# Mutating a minibinder against a cytochrome P460 domain-containing protein

The target was a cytochrome P460 domain-containing protein from Geobacteraceae, possibly a single domain of it. Its site comprised strands and loops bearing hydrophobic, polar and charged side chains, which the 63-residue starting minibinder met mainly through two helices.

Target sequence: MKKAVSILTIATLCGAAGAAYAAEQGSLPRNYEKWEKSKARIITDKKSMFYGIHYIYVNKKAMPTYKNGGANYPAGSRFVAVNYSIKEEGGKQVPGKKTMIVVMQRDKKQPETGGWRFVGFTPDGKPSGLDGKRDCFGCHEKDAKERGFVLSRYADFK

Starting binder: MKFERKKYFKDGEDYNAYIEALFDQYEEAAKKGEATEEDKKELKRMLRLALKEFIKQNKGSNF

This is the structural model for those sequences.
Amino acid sequence: MKKAVSILTIATLCGAAGAAYAAEQGSLPRNYEKWEKSKARIITDKKSMFYGIHYIYVNKKAMPTYKNGGANYPAGSRFVAVNYSIKEEGGKQVPGKKTMIVVMQRDKKQPETGGWRFVGFTPDGKPSGLDGKRDCFGCHEKDAKERGFVLSRYADFK
Amino acid sequence: MKFERKKYFKDGEDYNAYIEALFDQYEEAAKKGEATEEDKKELKRMLRLALKEFIKQNKGSNF
Repeated sequence: MKKAVSILTIATLCGAAGAAYAAEQGSLPRNYEKWEKSKARIITDKKSMFYGIHYIYVNKKAMPTYKNGGANYPAGSRFVAVNYSIKEEGGKQVPGKKTMIVVMQRDKKQPETGGWRFVGFTPDGKPSGLDGKRDCFGCHEKDAKERGFVLSRYADFK
Repeated sequence: MKFERKKYFKDGEDYNAYIEALFDQYEEAAKKGEATEEDKKELKRMLRLALKEFIKQNKGSNF
């Protein structure tokens, strides 16, 4: 009689099996979580669009240019920024719920945004309607023009 | 289920709290076996709307 001992009902709620169609064009790269990942950056300015706990993932194509502080990112370069809410646990700030995902993808057919395509995603990985020129590029142009419009620095990455 | 709509966000903390509330409401129902696929679609719709409004209002935009 194991009813009282095993309350762990394993409901396999894995509903994410094969959203292959979401990866066709300008979608969130499904494998980005395997890329090199930054340490946490806690952004406490409540006025910041990125208030919360912030991580950056950098793919293999982008990493050499990123490490060198260069400006000439090759085709296929991608950055994924992931934001979380802030939770307090044992006096320490830890990531809560995912709140936003933004992708920078090298796209030389986007000169008005510096040869980058900016795409925003909801926490569940669906497009958000973010406009790269209106919502993103101004800061990248102002503060990162000499680094190929990439705001983050490898020196702060790990 | 019905999620409360929020069209204004004072700041990023306000946005984060709303996102947490949406997930918490859905997850509580899911734990009880009461969440449907339609509830999941509605959650995703609400997340999308919230992010769109937050980005617009945040003036990351300083136009």

All structures and binding changes were computed, not measured. Each design was made from the best one so far, called the incumbent.

## Design 1: F23Q, K52A, N58H

F23Q, K52A and N58H left predicted binding about unchanged. In helix 1, Q23 kept target K97 and traded P123 packing for a hydrogen bond to the K98 backbone. Binder positions 52 and 58 lost contact with target S128 and M49, while D24 gained a salt bridge to target K97. Gains and losses may have cancelled, and the starting design stayed.

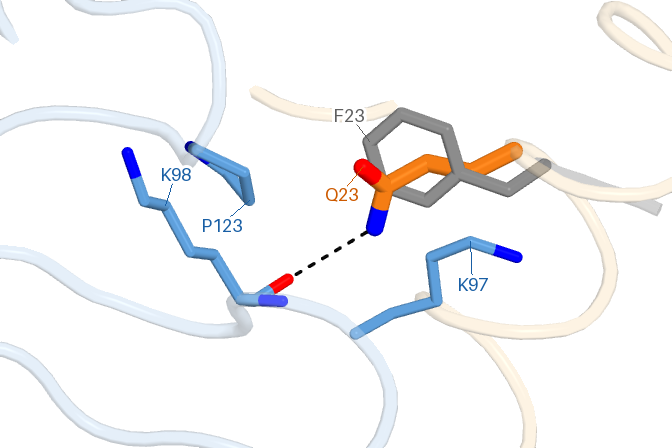
F23Q, with the old side chain gray, the new one orange and target K97, K98 and P123 blue. Each close-up shows one of several predicted models, with close polar atoms joined by dashes; the discussion ignores those that don't recur across predictions.

## Design 2: E20R, R48M

The E20R, R48M variant was predicted to bind far less tightly than the incumbent. In helix 1, E20 had hydrogen-bonded to target S85 and lain against K97. Arginine only grazed them, perhaps repelled by the lysine. In helix 2, M48 preserved the contact with target T122.

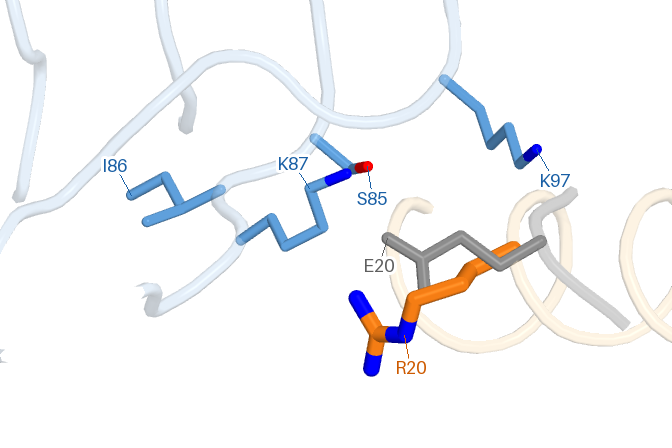
E20R beside target S85, I86, K87 and K97.

## Design 3: D11A, L47A, G60L

D11A, L47A and G60L strongly disfavored modelled binding, and no reliable pose emerged. Previously, loop residue D11 had touched target K46, L47 in helix 2 had covered target P123, and G60 had skimmed target R134 and D135. Either lost packing or a less flexible C-terminal loop could have been responsible.

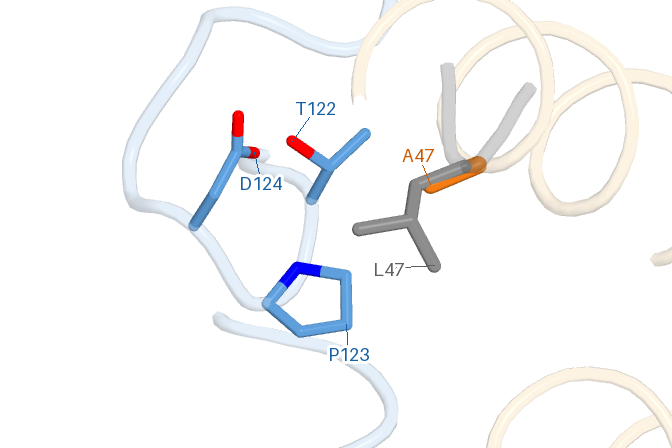
L47A beside target T122, P123 and D124.

## Design 4: I19D, E27W, L51S

In silico, I19D, E27W and L51S looked like a major downgrade, with no dependable binding mode. I19 had packed against target T99, E27 had paired with target K97, and L51 had met target M100, T122 and S128. The mutations probably stripped hydrophobic packing from both helices while removing a salt bridge.

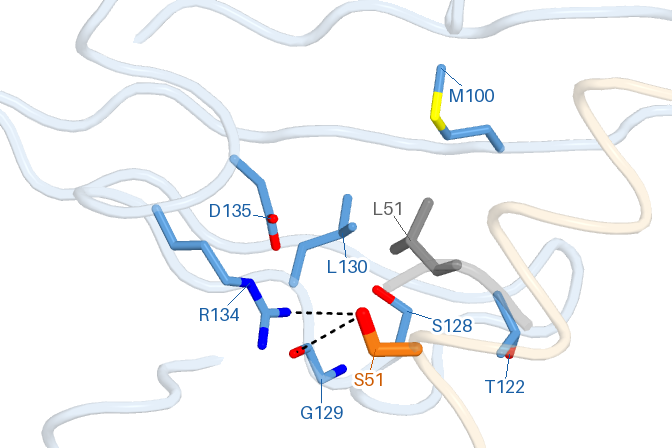
L51S near target M100, T122 and S128.

## Design 5: F23Y, I55S

F23Y and I55S weakened predicted binding. Y23 retained target K97 but lost P123. In helix 2, I55 had rested against target M49, L130 and D135, whereas serine scarcely reached the first two, suggesting that it was too small and polar for this patch.

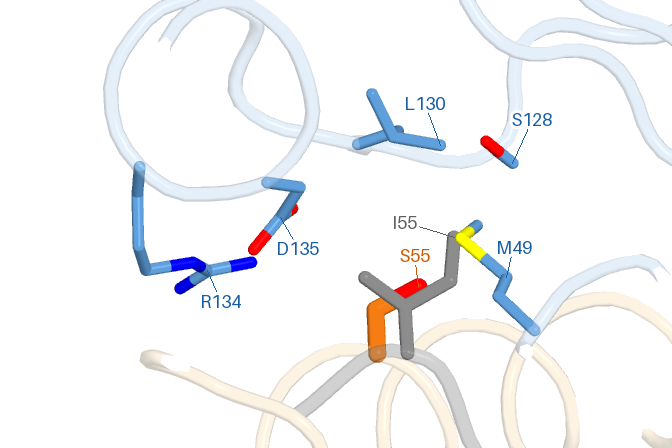
I55S near target M49, L130 and D135.

## Design 6: E20Y, F23A, E27M

The E20Y, F23A, E27M variant was predicted to bind much more weakly and could not be placed confidently. All three original helix 1 residues had contacted target K97. Removing two carboxylates and the ring at position 23 plausibly dismantled both the charge pairing and the packing around that lysine.

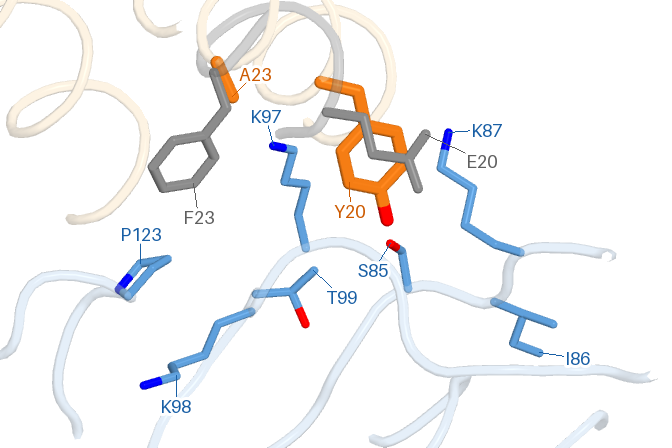
E20Y and F23A laid onto the earlier design's pose, near target S85, K97 and P123.

## Design 7: Y15I, L47M, F54I

Y15I, L47M and F54I sharply disfavored computed binding, leaving the pose uncertain. Y15 had packed against target T99 and hydrogen-bonded to its backbone, a bond that an isoleucine side chain cannot make. L47 and F54 had covered target P123 and M49, respectively. Hydrophobicity alone apparently could not substitute for the original side chains.

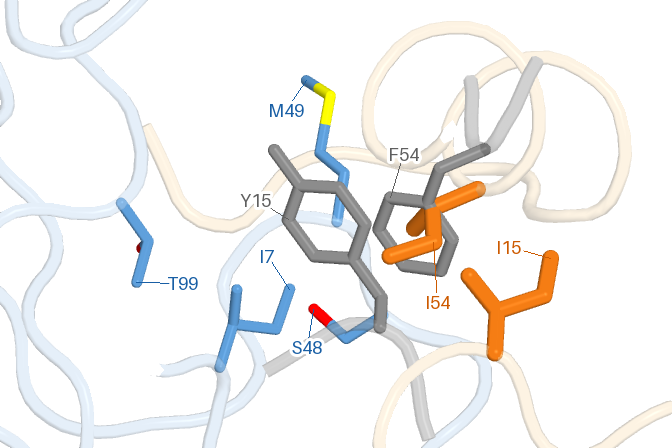
F54I and Y15I with target S48, M49 and T99.

## Design 8: D11S, I55M, F63L

In the model, D11S, I55M and F63L looked like an upgrade, and the design became the incumbent. The terminal F63 had made no stable contact. L63 settled among target I56, F79, V80, A81, V102, V103 and M104, with its backbone hydrogen-bonded to L151 and S152.

S11 touched target K47 instead of K46, and M55 kept target M49 and L130. Filling a hydrophobic pocket on the target's strands seemed the likeliest benefit, although no mutation was tested alone.

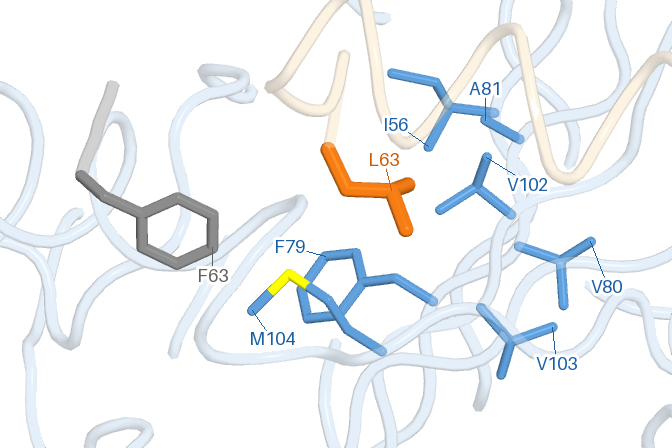
F63L among target I56, F79, V102 and M104, with the old binder laid onto the new pose.

## Design 9: K59R, L63F

K59R and L63F weakened modelled binding. Loop residue R59 gained a salt bridge to target D135 but remained near the like-charged R134. The pose shifted, F63 made no lasting pocket contact, and binder G60 and S61 lost hydrogen bonds to target D135 and H140. This was consistent with leucine anchoring the tail.

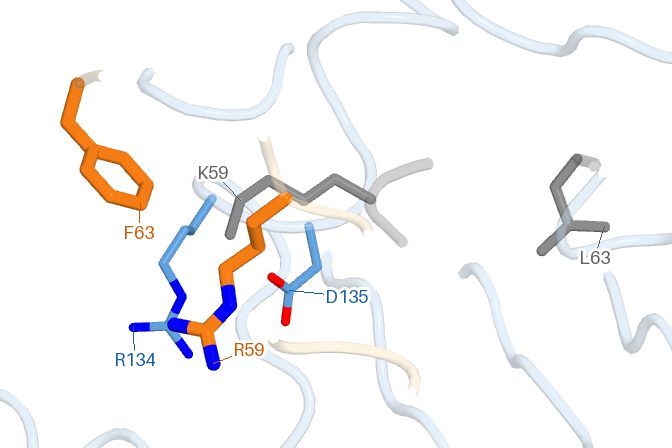
L63F and K59R with target R134 and D135, the old binder laid onto the new pose.

## Design 10: N58H, K59P, N62P

The N58H, K59P, N62P variant was predicted to bind more tightly and replaced the incumbent. H58 still touched target M49. P59 gave up a hydrogen bond to the backbone of target R134 but removed a positive charge beside it. P62 lost a hydrogen bond to target N83, kept F50 and H54, and added A81. Reduced repulsion and a proline-stiffened tail may have outweighed the lost bonds.

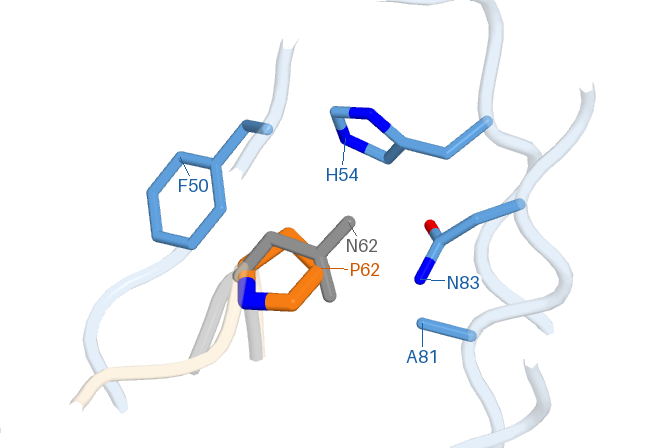
N62P beside target F50, H54, A81 and N83.

## Design 11: E13Y, D24T, L63Y

E13Y, D24T and L63Y heavily disfavored predicted binding, with no trustworthy pose. In helix 1, E13 had held target K46 through a salt bridge and a backbone hydrogen bond, while D24 had only brushed target K97. Losing that charge pair or crowding the leucine's pocket could each have contributed.

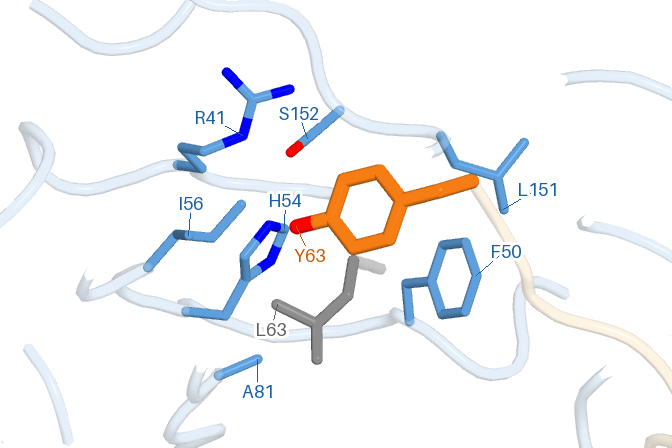
L63Y laid onto the earlier design's pose, near target I56, A81, L151 and S152.

## Design 12: N16Q, P59F, L63H

Computationally, N16Q, P59F and L63H looked like a severe downgrade, and the binder's placement was unresolved. N16 had hydrogen-bonded to the backbone of target Y51, and P59 had leaned on target D135. Polar histidine probably suited the hydrophobic pocket poorly, though its effect could not be separated from the others.

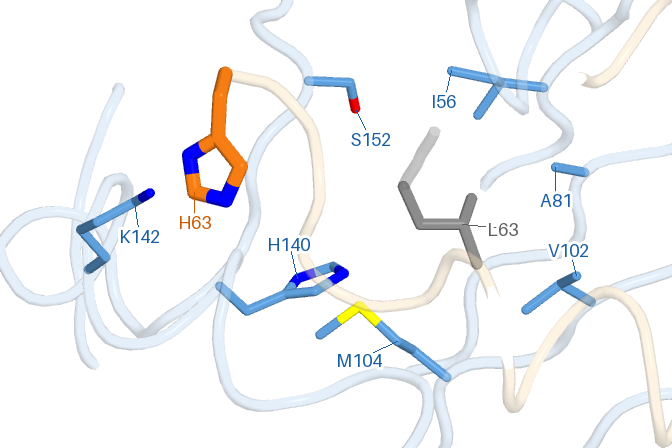
L63H laid onto the earlier design's pose, near target I56, V102 and M104.

## Design 13: F54M, P62M

F54M and P62M weakened computed binding. M54 kept target M49 and M100, while M62 retained the proline's partners and added target N83 and M100. The contacts did not explain the decline, although two flexible side chains may have been costlier to order than the rings they replaced.

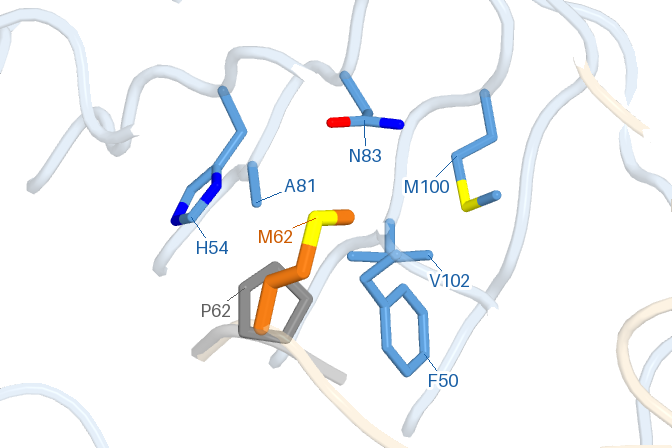
P62M near target F50, H54, N83 and M100.

## Design 14: L47W, P62Y

The L47W, P62Y variant was expected to bind far less tightly than the incumbent. W47 extended beyond target P123 to T99, F121 and T122, hydrogen-bonding to the T99 backbone. Y62 exchanged target A81 for R41 and I43, and binder L63 lost target V80. The bulky rings may have disturbed the fit despite their broader reach.

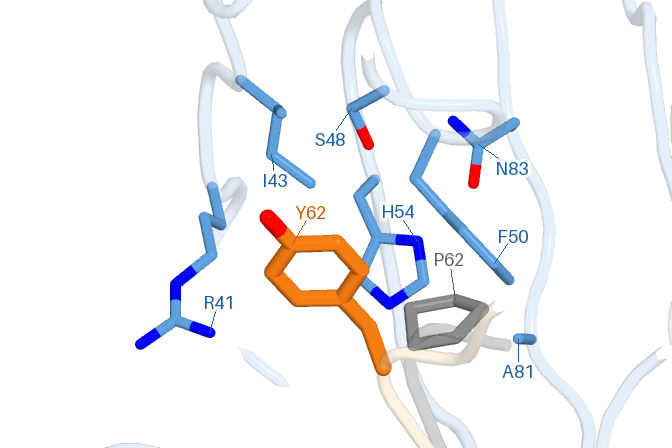
P62Y near target R41, I43, F50 and H54.

## Design 15: F54I, S61Y, P62L

F54I, S61Y and P62L disfavored modelled binding. I54 lost target M100, Y61 swapped a hydrogen bond to target H140 for packing against C139 and L151, and L62 added target I43. Binder M55 and P59 also lost target D135, suggesting that the end of helix 2 and the tail sat less snugly.

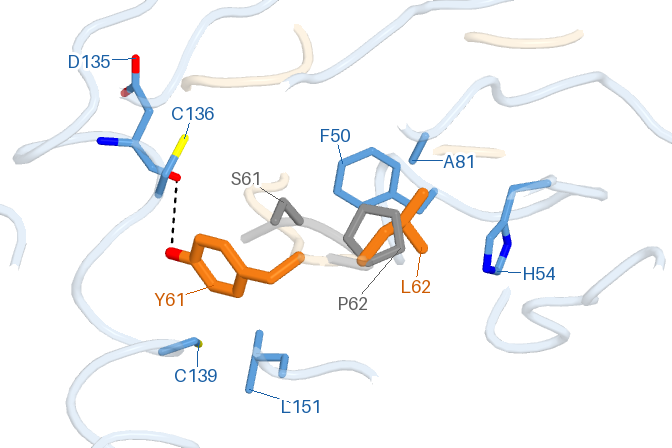
P62L and S61Y near target F50, H54, C139 and L151.

## Design 16: N16V, L47F

In silico, N16V and L47F looked like an improvement, and both were carried forward. In helix 1, V16 surrendered the hydrogen bond to the backbone of target Y51 but packed against Y51, S85 and T99. In helix 2, F47 covered target T122 as well as P123. Better nonpolar packing at either position may have accounted for the gain.

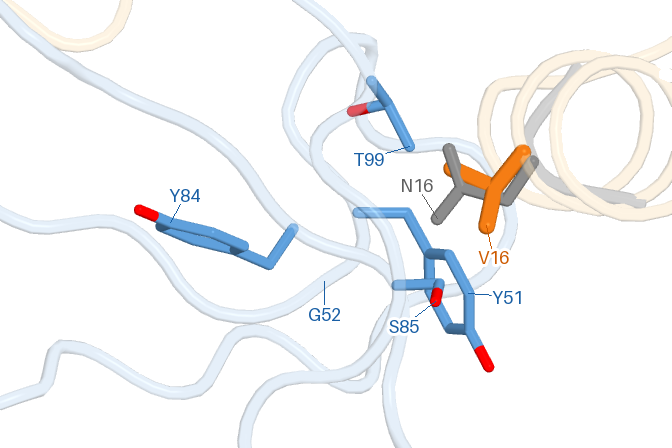
N16V beside target Y51, S85 and T99.

## Design 17: R48S, L63Y

R48S and L63Y greatly weakened predicted binding. In helix 2, R48 had rested on target S128, which serine hardly reached. Y63 occupied the pocket and hydrogen-bonded to the backbones of target V102, V103 and M104, though a bond to S152 disappeared. The contacts did not explain so large a decline; strain from the larger, more polar side chain was one possibility.

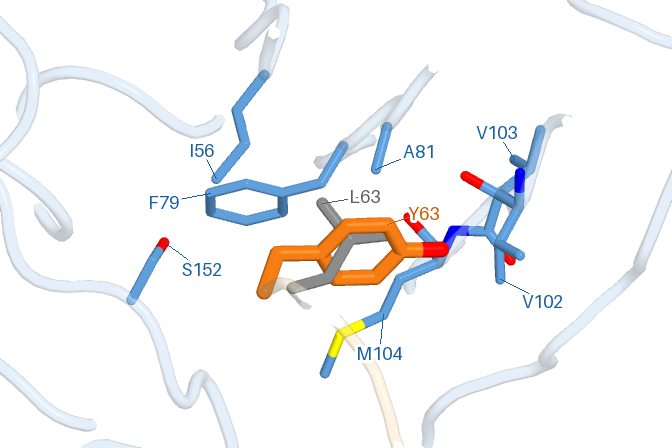
L63Y among target I56, F79, V102, M104 and S152.

## Design 18: F47Y, P62V

The F47Y, P62V variant was predicted to bind less tightly than the incumbent. Y47 added a hydrogen bond to target D124, and V62 kept target F50 and H54. However, binder L51 lost target F121 and binder L63 lost target V80, perhaps reflecting a poorer fit of helix 2 or a looser tail.

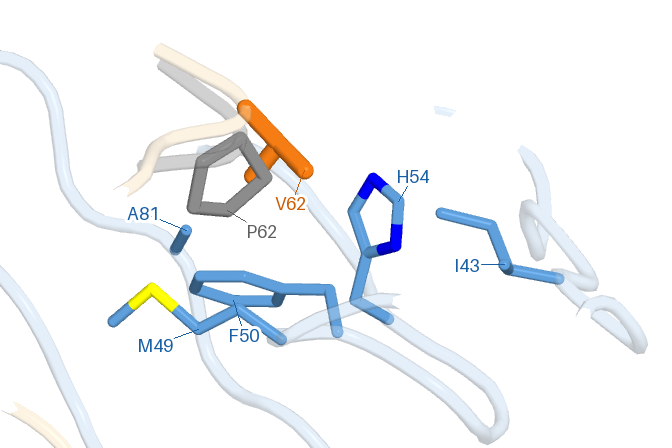
P62V near target F50, H54 and A81.

## Design 19: F47Y, M55F

F47Y and M55F disfavored computed binding. Y47 kept target T122 and P123, while F55 added target M100, V102 and C136 to the methionine's contacts. As in the previous design, binder L51 lost target F121 and S11 lost its hydrogen bond to target K46. This cast suspicion on the shared F47Y without isolating it.

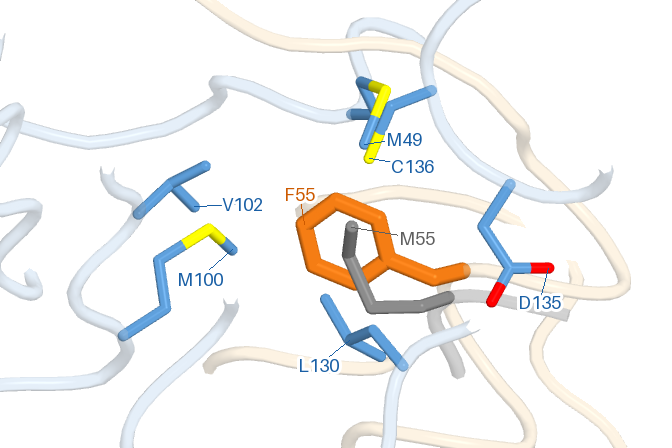
M55F among target M49, M100, V102, L130 and C136.

## The final design

Design 16 was the best overall, with a confidently modelled interface and far better predicted binding than the start. It carried D11S, N16V, L47F, I55M, N58H, K59P, N62P and F63L.

Final binder: MKFERKKYFKSGEDYVAYIEALFDQYEEAAKKGEATEEDKKELKRMFRLALKEFMKQHPGSPL

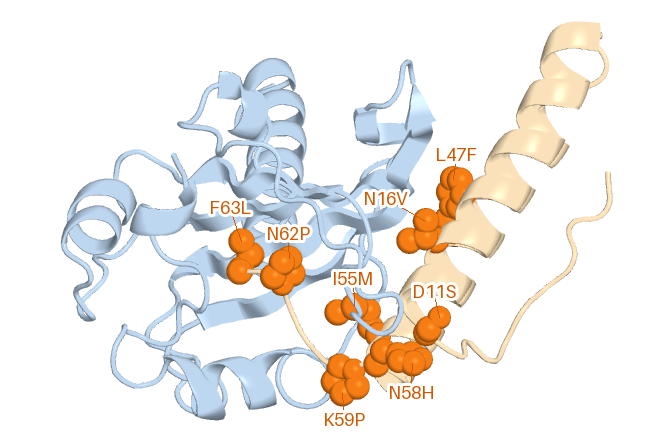
The final complex, with the target pale blue, the binder pale orange and side chains that differ from the start as orange spheres.

## What the target wanted from a binder

Because mutations came in groups, preferences at single positions were inferred. In helix 1, the predictions favored glutamates at 13, 20 and 27 facing target K46 and K97, with F23 against target K97 and P123. Binder Y15, V16 and I19 supplied aromatic and branched side chains around target T99.

In helix 2, they favored a hydrophobic face: F47 on target T122 and P123, L51 on target M100 and F121, F54 on target M49, and M55 between target M49 and L130.

In the tail, they favored leucine at 63 in the pocket lined by target I56, F79, V102 and M104. Prolines at 59 and 62 accompanied it, as did hydrogen bonds from G60 and S61 to target D135 and H140.

The predictions disfavored designs that removed the helix 1 glutamates, put small or polar residues on the hydrophobic face, replaced P62, or placed an aromatic ring at 63. Larger side chains often reached more of the target without improving predicted binding.